# Designing a minibinder against octanoyltransferase

A tryptophan on a beta strand was the landmark of this site on an octanoyltransferase from Gammaproteobacteria. Its broad indole ring lay between the target's N-terminal helix and a stretch of backbone available for pairing with another strand.

Target sequence: MRVFTDSRHAETPDQLWLVEHPPVFTQGQNGQPEHLLDPGDIPVISTDRGGQVTYHGPGQQVMYVLLDLRRRKLGVRALVTLLEQTVIELLAEYGITAEARTDAPGVYVEGAKVASLGLRVRRGCSYHGVSLNVAMDLAPFERINPCGYPNLPVTQLSLLGIAASRQEIAARISALFTKNLR

Starting binder, 68 residues: ELYAINLERRPDGTLRVSARRLDGPPDEEADRRMAREAAEFLRRAQGLPPDREVPFQITPAELFALIQ

Co-folded model of the target and the binder:
Amino acid sequence: MRVFTDSRHAETPDQLWLVEHPPVFTQGQNGQPEHLLDPGDIPVISTDRGGQVTYHGPGQQVMYVLLDLRRRKLGVRALVTLLEQTVIELLAEYGITAEARTDAPGVYVEGAKVASLGLRVRRGCSYHGVSLNVAMDLAPFERINPCGYPNLPVTQLSLLGIAASRQEIAARISALFTKNLR
Amino acid sequence: ELYAINLERRPDGTLRVSARRLDGPPDEEADRRMAREAAEFLRRAQGLPPDREVPFQITPAELFALIQ
């Protein structure tokens, strides 16, 4: 994502990349080794995003958010709020009440983290984005302290009674984000 | 303008790159151009030349380039 942002130009359209990763742990700029408890055979990749260690794997919907914030006259804090609101609205469409937290970035349902956010801005352009747990193996989250928080509960849409496919969720989250970006 | 870039896993283990405009009327030609540019970017990030024969396919290994 950094390479895309460093190579884009004034005419490059803004983009949302809808991605599903093979199993991987990622460390952000503030990543402390003590929060990576036992990676096992899962690869660990260092990134320049904000935050601590997290996990991506099959059944998690990742959305990379590649915006020229200067062109959109949008601050990075406003973009974080917009992403949080988008996930909260998505869950509300399924009758699930969710909230963002000021102390631990992410979207939570009854104290359990369902979505993670991590952004970077370079040359007025955003990159990285949001990950939403749809229907995945959550066990790898036990091998880390997500966002540096020991014993932070994690959940996913399937555990919340949402049967939608990852592809349906990808289409809906991008549509809601586009509406809210207006 | 705002586009969605979708990476879809195929049965053979490769990824298909597609694009769709999110903030305006459909434009199939512009969507194909965006998908091609996204696929070419992923190949270039791996040190590969553009593939004019299969411009919309990448490997799972190329996907990790997105993380950084």

All structures and binding effects described here came from computer models, and none was tested by experiment.

In the starting model, the binder's first strand formed backbone hydrogen bonds with target Asp14, Leu16 and Leu18. Its first helix covered the landmark, target Trp17, and its second helix reached target His21, Pro22, Val24 and Ile45. Each trial made substitutions in the best binder so far, called the parent sequence, and was judged against it.

## The first strand and the second helix

Trial 1 put arginine in place of Tyr3 and lysine in place of Leu7. By the model, the variant was far less likely to bind. Tyr3 had rested on target Pro13 and Leu7 on target Trp17 and Val19, but the new sequence had no reliable placement on the target. Charged side chains may have suited these nonpolar surfaces poorly, although their separate effects were unknown.

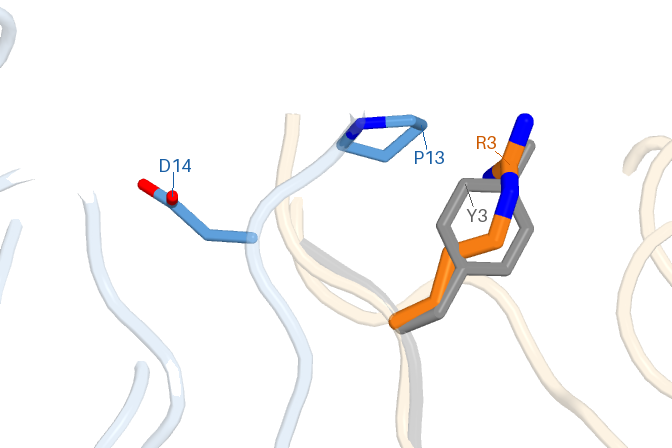
Arginine in place of binder Tyr3 near target Pro13 and Asp14, with the old side chain gray, the new one orange and target residues blue. Throughout, dashed lines are the polar contacts of just the one model drawn; the text counts only contacts that most of the models share.

Trial 2 placed isoleucine at the positions of both Phe64 and Leu66, and the model rated the result more likely to bind. Phe64 had covered target Pro22, Val24 and Ile45, whereas Ile64 met target His21. Leu66 had touched target Met1, Trp17 and Val19; Ile66 lost that packing and moved its backbone hydrogen bond from target Met1 to Phe4. The helix seemed to have settled differently, though the contacts did not explain the gain. This variant became the parent sequence.

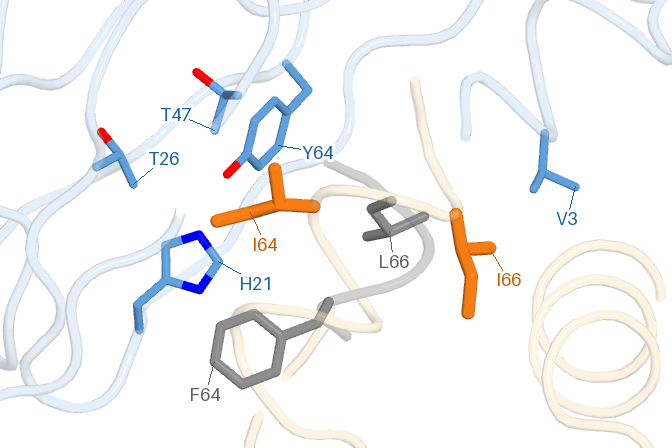
Isoleucines in place of binder Phe64 and Leu66, with the old binder overlaid on the new pose, near target Val3, His21, Thr26, Thr47 and Tyr64.

Trial 3 introduced alanine in place of Pro55 and glutamine in place of Glu62. The predicted likelihood of binding rose. Neither position touched the target consistently before or after, so any benefit was presumably indirect, perhaps through the binder's own fold. Binder Phe41 regained a contact with target Trp17 lost in the previous trial, and binder Leu63 gained a backbone hydrogen bond to target His21 and packing against Pro22. Binder Ile64 now lay on target Pro22, Val24 and Ile45, and binder Ile66 on target Trp17. Both substitutions were carried into the parent sequence.

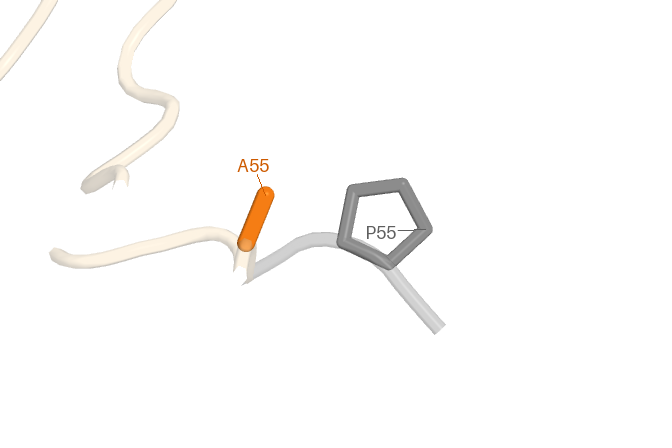
Alanine in place of binder Pro55, with the old binder overlaid on the new pose and no target residue near enough to draw.

Trial 4 combined arginine in place of Tyr3 with alanine in place of Ile64, leaving the binder less likely to bind in the model. Arg3 preserved the strand pairing but lost the tyrosine's contact with target Pro13. Ala64 only grazed target Ile45 and no longer reached Pro22 or Val24. Either loss of nonpolar packing could have mattered, and the parent sequence stood.

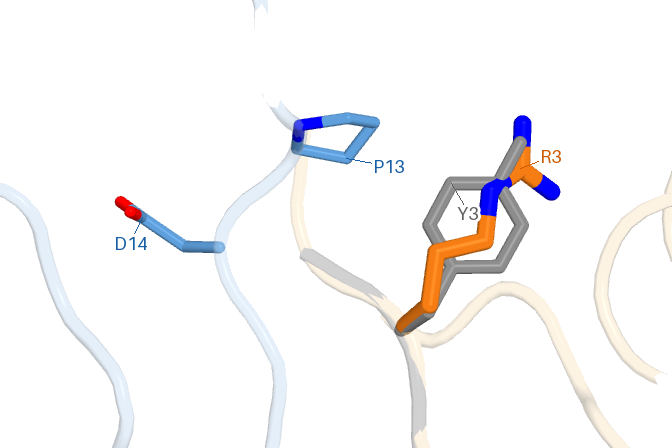
Arginine in place of binder Tyr3, beside target Pro13 and Asp14.

## Side chains along and beside the paired strand

With alanine in place of Ile5 and isoleucine in place of Leu7, trial 5 was predicted to be less likely to bind. Backbone pairing survived at both positions, and Ile7 touched target Trp17 as well as Val19. Ala5, however, lost the packing against target Gln15 and Trp17. A methyl group was plausibly too small to cover the indole, though Ile7 may also have contributed.

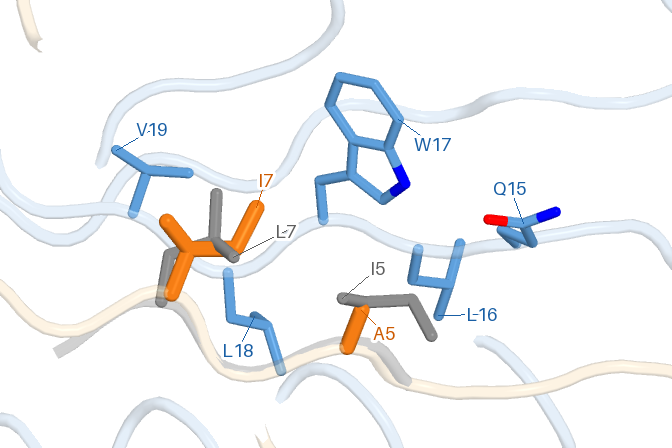
Alanine in place of binder Ile5 and isoleucine in place of Leu7, along target Gln15 to Val19.

Trial 6 used asparagine in place of Leu2 and glycine in place of Leu7. Binding became far less likely, by the model, which found no convincing arrangement for the complex. Leu2 had nestled among target Asp14, Gln15, Leu16 and Thr178, while Leu7 had covered target Val19. The pair removed hydrophobic bulk from both ends of the strand, and glycine's flexibility may have further destabilized it.

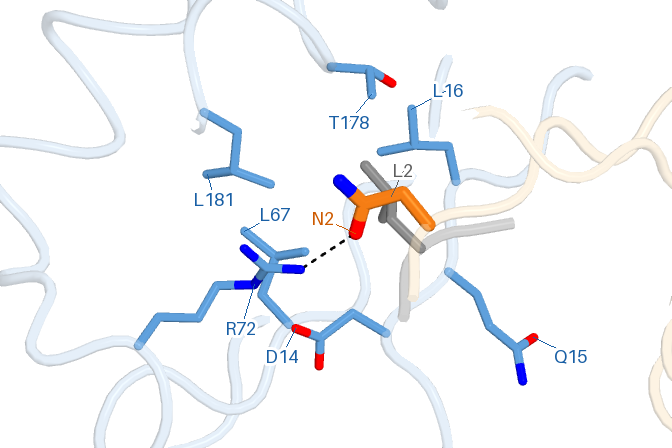
Asparagine in place of binder Leu2, near target Asp14, Gln15, Leu16 and Thr178.

In trial 7, isoleucine stood in place of both Leu2 and Phe41, and the modeled likelihood of binding was about the same. Ile2 retained target Asp14 and Leu16 but lost Gln15 and Thr178. Ile41 retained target Phe4 but lost Val3 and Trp17. New contacts, from binder Ala45 to target Val3 and binder Leu22 to target Ser174, may have compensated. Neither substitution was adopted.

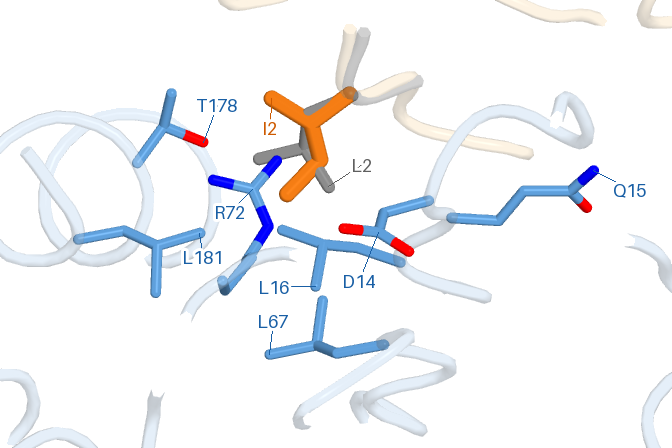
Isoleucine in place of binder Leu2, near target Asp14, Gln15, Leu16 and Thr178.

Trial 8, with lysine in place of Ile5 and isoleucine in place of Leu22, was less likely to bind according to the model. Lys5 still lay against target Gln15 and Trp17 and added a hydrogen bond to Gln15. Ile22 kept target Thr178 but exchanged Leu16 for Ser174, and binder Phe41 slipped off target Trp17. The added hydrogen bond evidently did not offset the other changes, which included bringing a charge beside the indole.

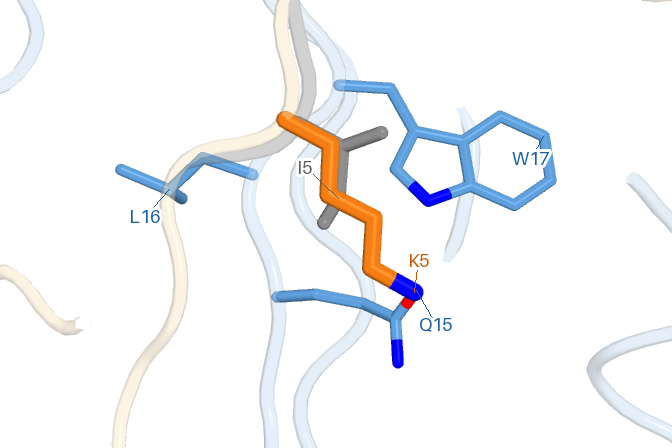
Lysine in place of binder Ile5, beside target Gln15, Leu16 and Trp17.

Trial 9 paired lysine in place of Ile5 with methionine in place of Leu7. The model judged it far less likely to bind. Lys5 behaved as before, and Met7 kept the backbone bond to target Leu18 while touching Trp17 and Val19. These contacts did not explain so large a decline. Comparison with trial 8 hinted that position 7 was sensitive even to a hydrophobic replacement.

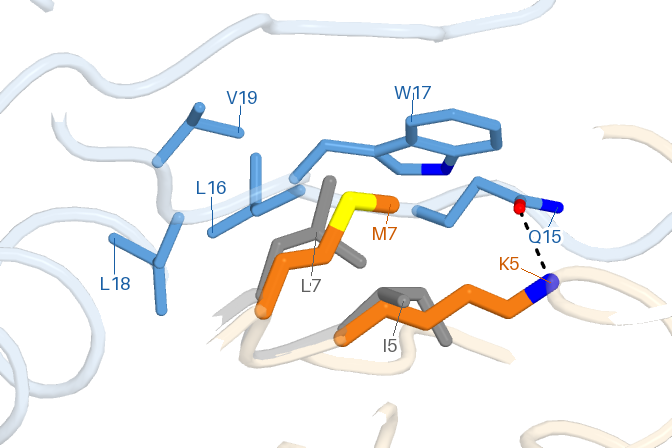
Lysine in place of binder Ile5 and methionine in place of Leu7, along target Gln15 to Val19.

## The helices and the margins of the interface

Trial 10 had leucine in place of Phe41 and methionine in place of Gln68, and was about as likely to bind as the parent sequence, by the model. Leu41 reproduced the phenylalanine's packing on target Val3, Phe4 and Trp17, suggesting that an aromatic ring was dispensable. Met68 kept the backbone bond to target Met1 and the packing on Ile45, but lost hydrogen bonds to target Arg2 and Ser46. The pair was not carried forward.

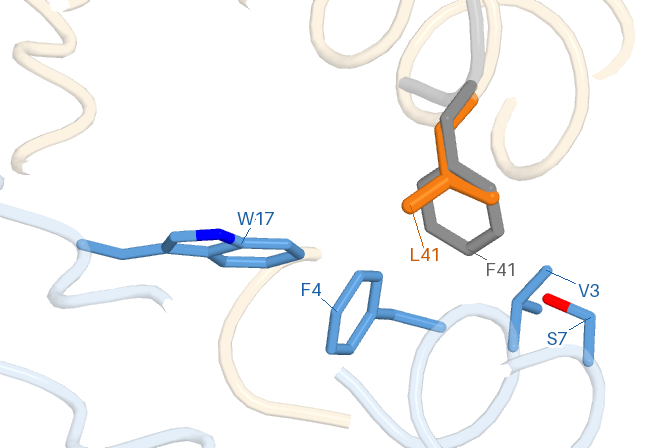
Leucine in place of binder Phe41, among target Val3, Phe4, Ser7 and Trp17.

Phenylalanine in place of Leu22 accompanied leucine in place of Phe41 in trial 11, and binding was predicted to be less likely. Phe22, like Ile22 earlier, traded target Leu16 for Ser174. Leu41 lost target Val3, and binder Ile66 left target Trp17. Because Leu41 had been tolerated in trial 10, the larger residue at position 22 was the likelier cause.

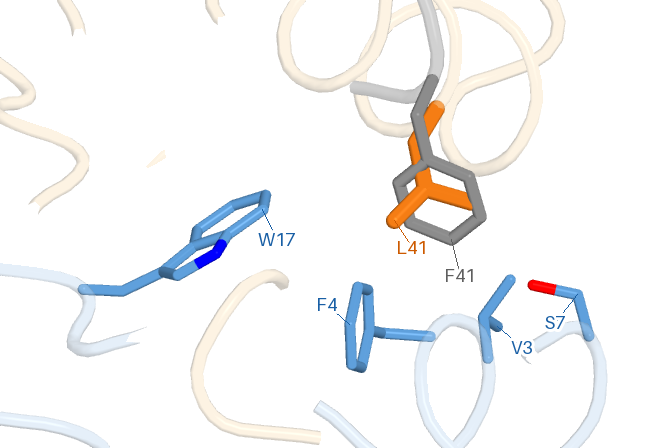
Leucine in place of binder Phe41, with target Val3, Phe4, Ser7 and Trp17 nearby.

Trial 12 brought glutamine in place of Leu7 and isoleucine in place of Leu63, making binding far less likely in the model. Gln7 kept the leucine's contacts but set a polar amide against target Val19. Ile63 lost its hold on target His21 and Pro22, while binder Pro60 and Ile64 also withdrew from target Pro22. Isoleucine, branched close to the backbone, may have shifted the helix, but the effect could not be separated from that of Gln7.

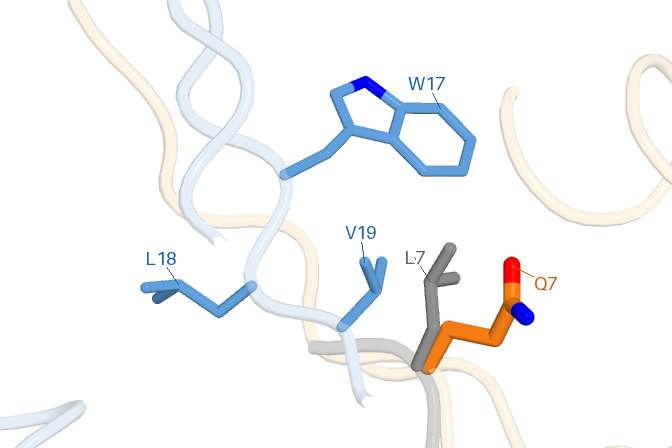
Glutamine in place of binder Leu7, beside target Trp17, Leu18 and Val19.

For trial 13, glutamine in place of Glu8 and leucine in place of Gln68 left the computed likelihood of binding essentially unchanged. Glu8 had formed a salt bridge with target Arg166 but also sat near the like charge of target Glu20. Neutral Gln8, which only brushed target Gln167, removed attraction and repulsion together. Leu68 lost the hydrogen bond to target Ser46 and added packing on Thr47. These exchanges may have balanced, and the parent sequence was retained.

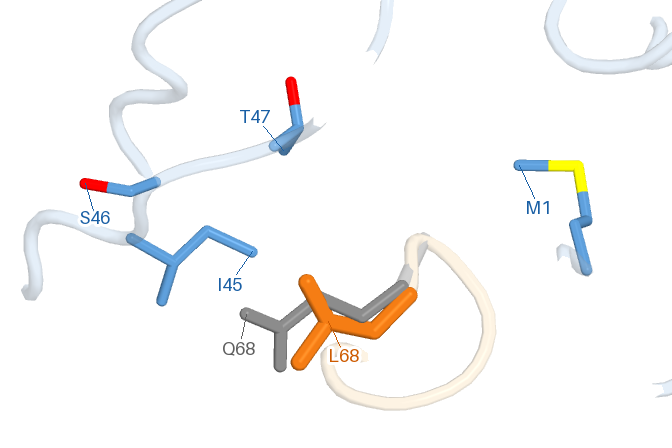
Leucine in place of binder Gln68, near target Met1, Ile45, Ser46 and Thr47.

## The chain ends and neighboring surfaces

Trial 14 carried tyrosine in place of Ile66 and aspartate in place of Gln68. This binder was far less likely to bind, by the model. Tyr66 kept the backbone bond to target Met1 but lost the packing on Trp17. Asp68 touched only target Thr47, giving up the hydrogen bonds to target Met1, Arg2 and Ser46 and the packing on Ile45. A bulky ring and a short, charged side chain together appeared to unseat the C-terminus.

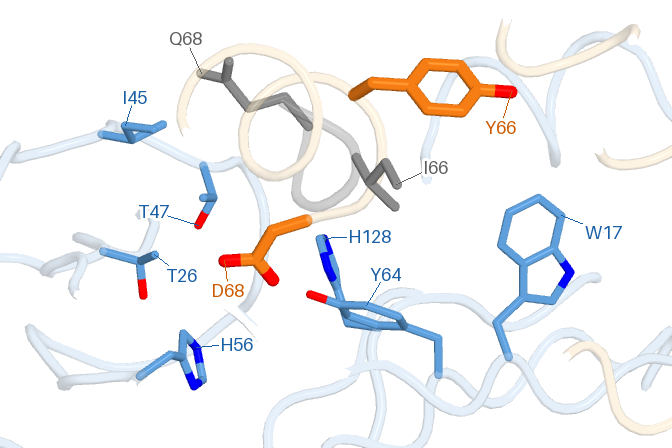
Tyrosine in place of binder Ile66 and aspartate in place of Gln68, near target Trp17, Thr26, Ile45 and Thr47.

In trial 15, tryptophan in place of Glu1 and isoleucine in place of Gln68 lowered the predicted likelihood of binding. Trp1 kept the backbone bond to target Asp14 but found no packing for its ring. Ile68 lost only the hydrogen bond to target Ser46. Methionine and leucine had lost that bond without an evident penalty, so the contacts left this decline unexplained.

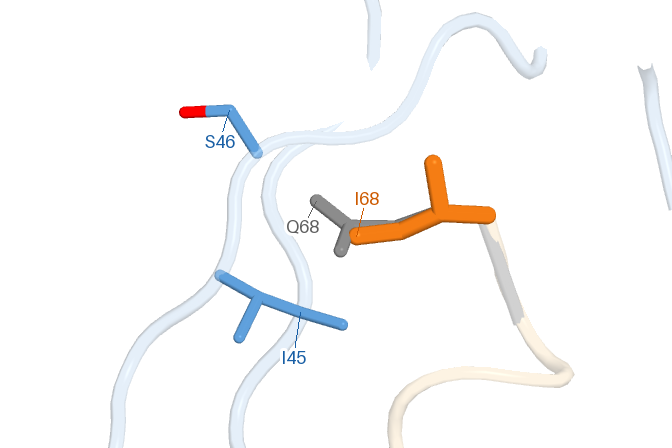
Isoleucine in place of binder Gln68, beside target Ile45 and Ser46.

Trial 16 set tryptophan in place of both Phe41 and Ile64, and the model found binding about equally likely. Trp41 covered the same target residues as phenylalanine. Trp64 kept target Pro22 and Val24, exchanged Ile45 for Pro23 and Pro43, and hydrogen-bonded to the Pro22 backbone, while binder Leu63 lost its bond to target His21. Both sites apparently had room for a large ring, but without a net gain the pair was set aside.

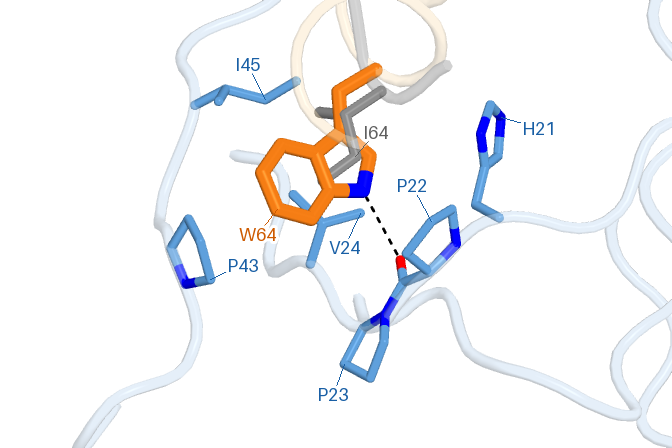
Tryptophan in place of binder Ile64, among target His21 to Val24, Pro43 and Ile45.

Trial 17 placed proline in the position of Glu1 and arginine in that of Ala4. The variant was less likely to bind, by the model. Pro1 added packing on target Pro13, and Arg4 reached target Leu18 and Ala171, where alanine had scarcely touched Leu16 and Leu18. Meanwhile, binder Asn6, Phe41 and Leu63 lost their links to target Leu18, Trp17 and His21, respectively. The new contacts may have come at the expense of the existing fit.

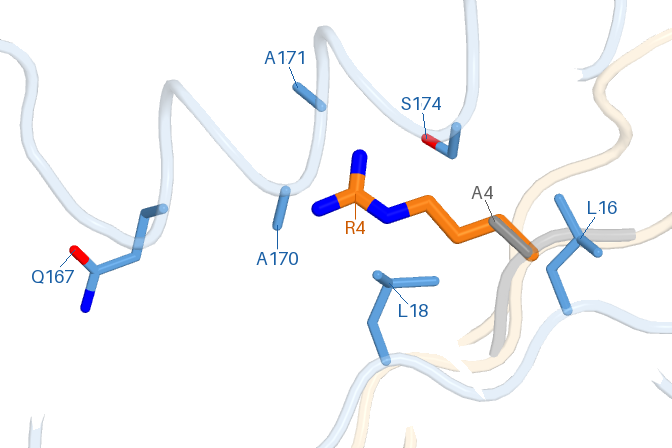
Arginine in place of binder Ala4, near target Leu16, Leu18, Gln167 and Ala171.

## What the target asked of a binder

The best design was the parent sequence from trial 3, carrying Ala55, Gln62, Ile64 and Ile66. By the model, it was far more likely to bind than the starting binder, and its interface was predicted with confidence.

Final binder: ELYAINLERRPDGTLRVSARRLDGPPDEEADRRMAREAAEFLRRAQGLPPDREVAFQITPAQLIAIIQ

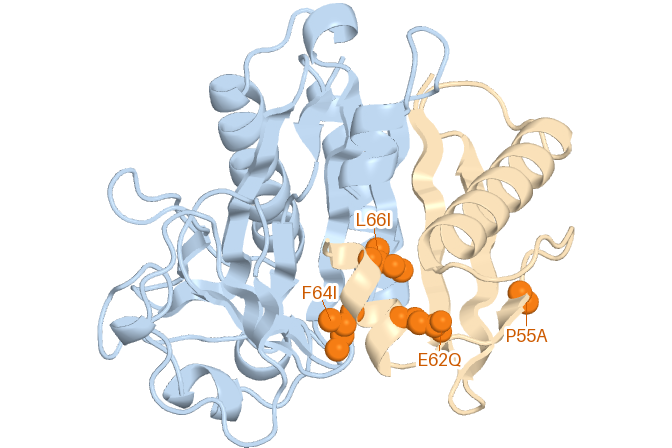
The final complex, with the target pale blue, the binder pale orange and side chains differing from the start as orange spheres.

Because substitutions came in pairs, the preferences of single positions remained inferences. The predictions favored a binder strand paired with target Asp14, Leu16 and Leu18, bearing leucine or isoleucine at position 2, tyrosine at 3, isoleucine at 5 and leucine at 7. Every variant that replaced Leu7 fared worse. Around target Trp17, they favored hydrophobic cover from binder Ile5, Leu42, Ile66 and position 41, which accepted several sizes of nonpolar side chain. Binder Leu22 suited target Leu16 and Thr178.

On the second helix, the predictions favored Leu63 against target His21 and Pro22, a substantial hydrophobic residue at 64, and Ile67 against target Thr26 and Ile45. Glutamine, methionine or leucine served at position 68. Changes to avoid, on this evidence, were charged or polar replacements at the strand's packing positions, very small residues at 5, 7 or 64, and tyrosine at 66 combined with aspartate at 68.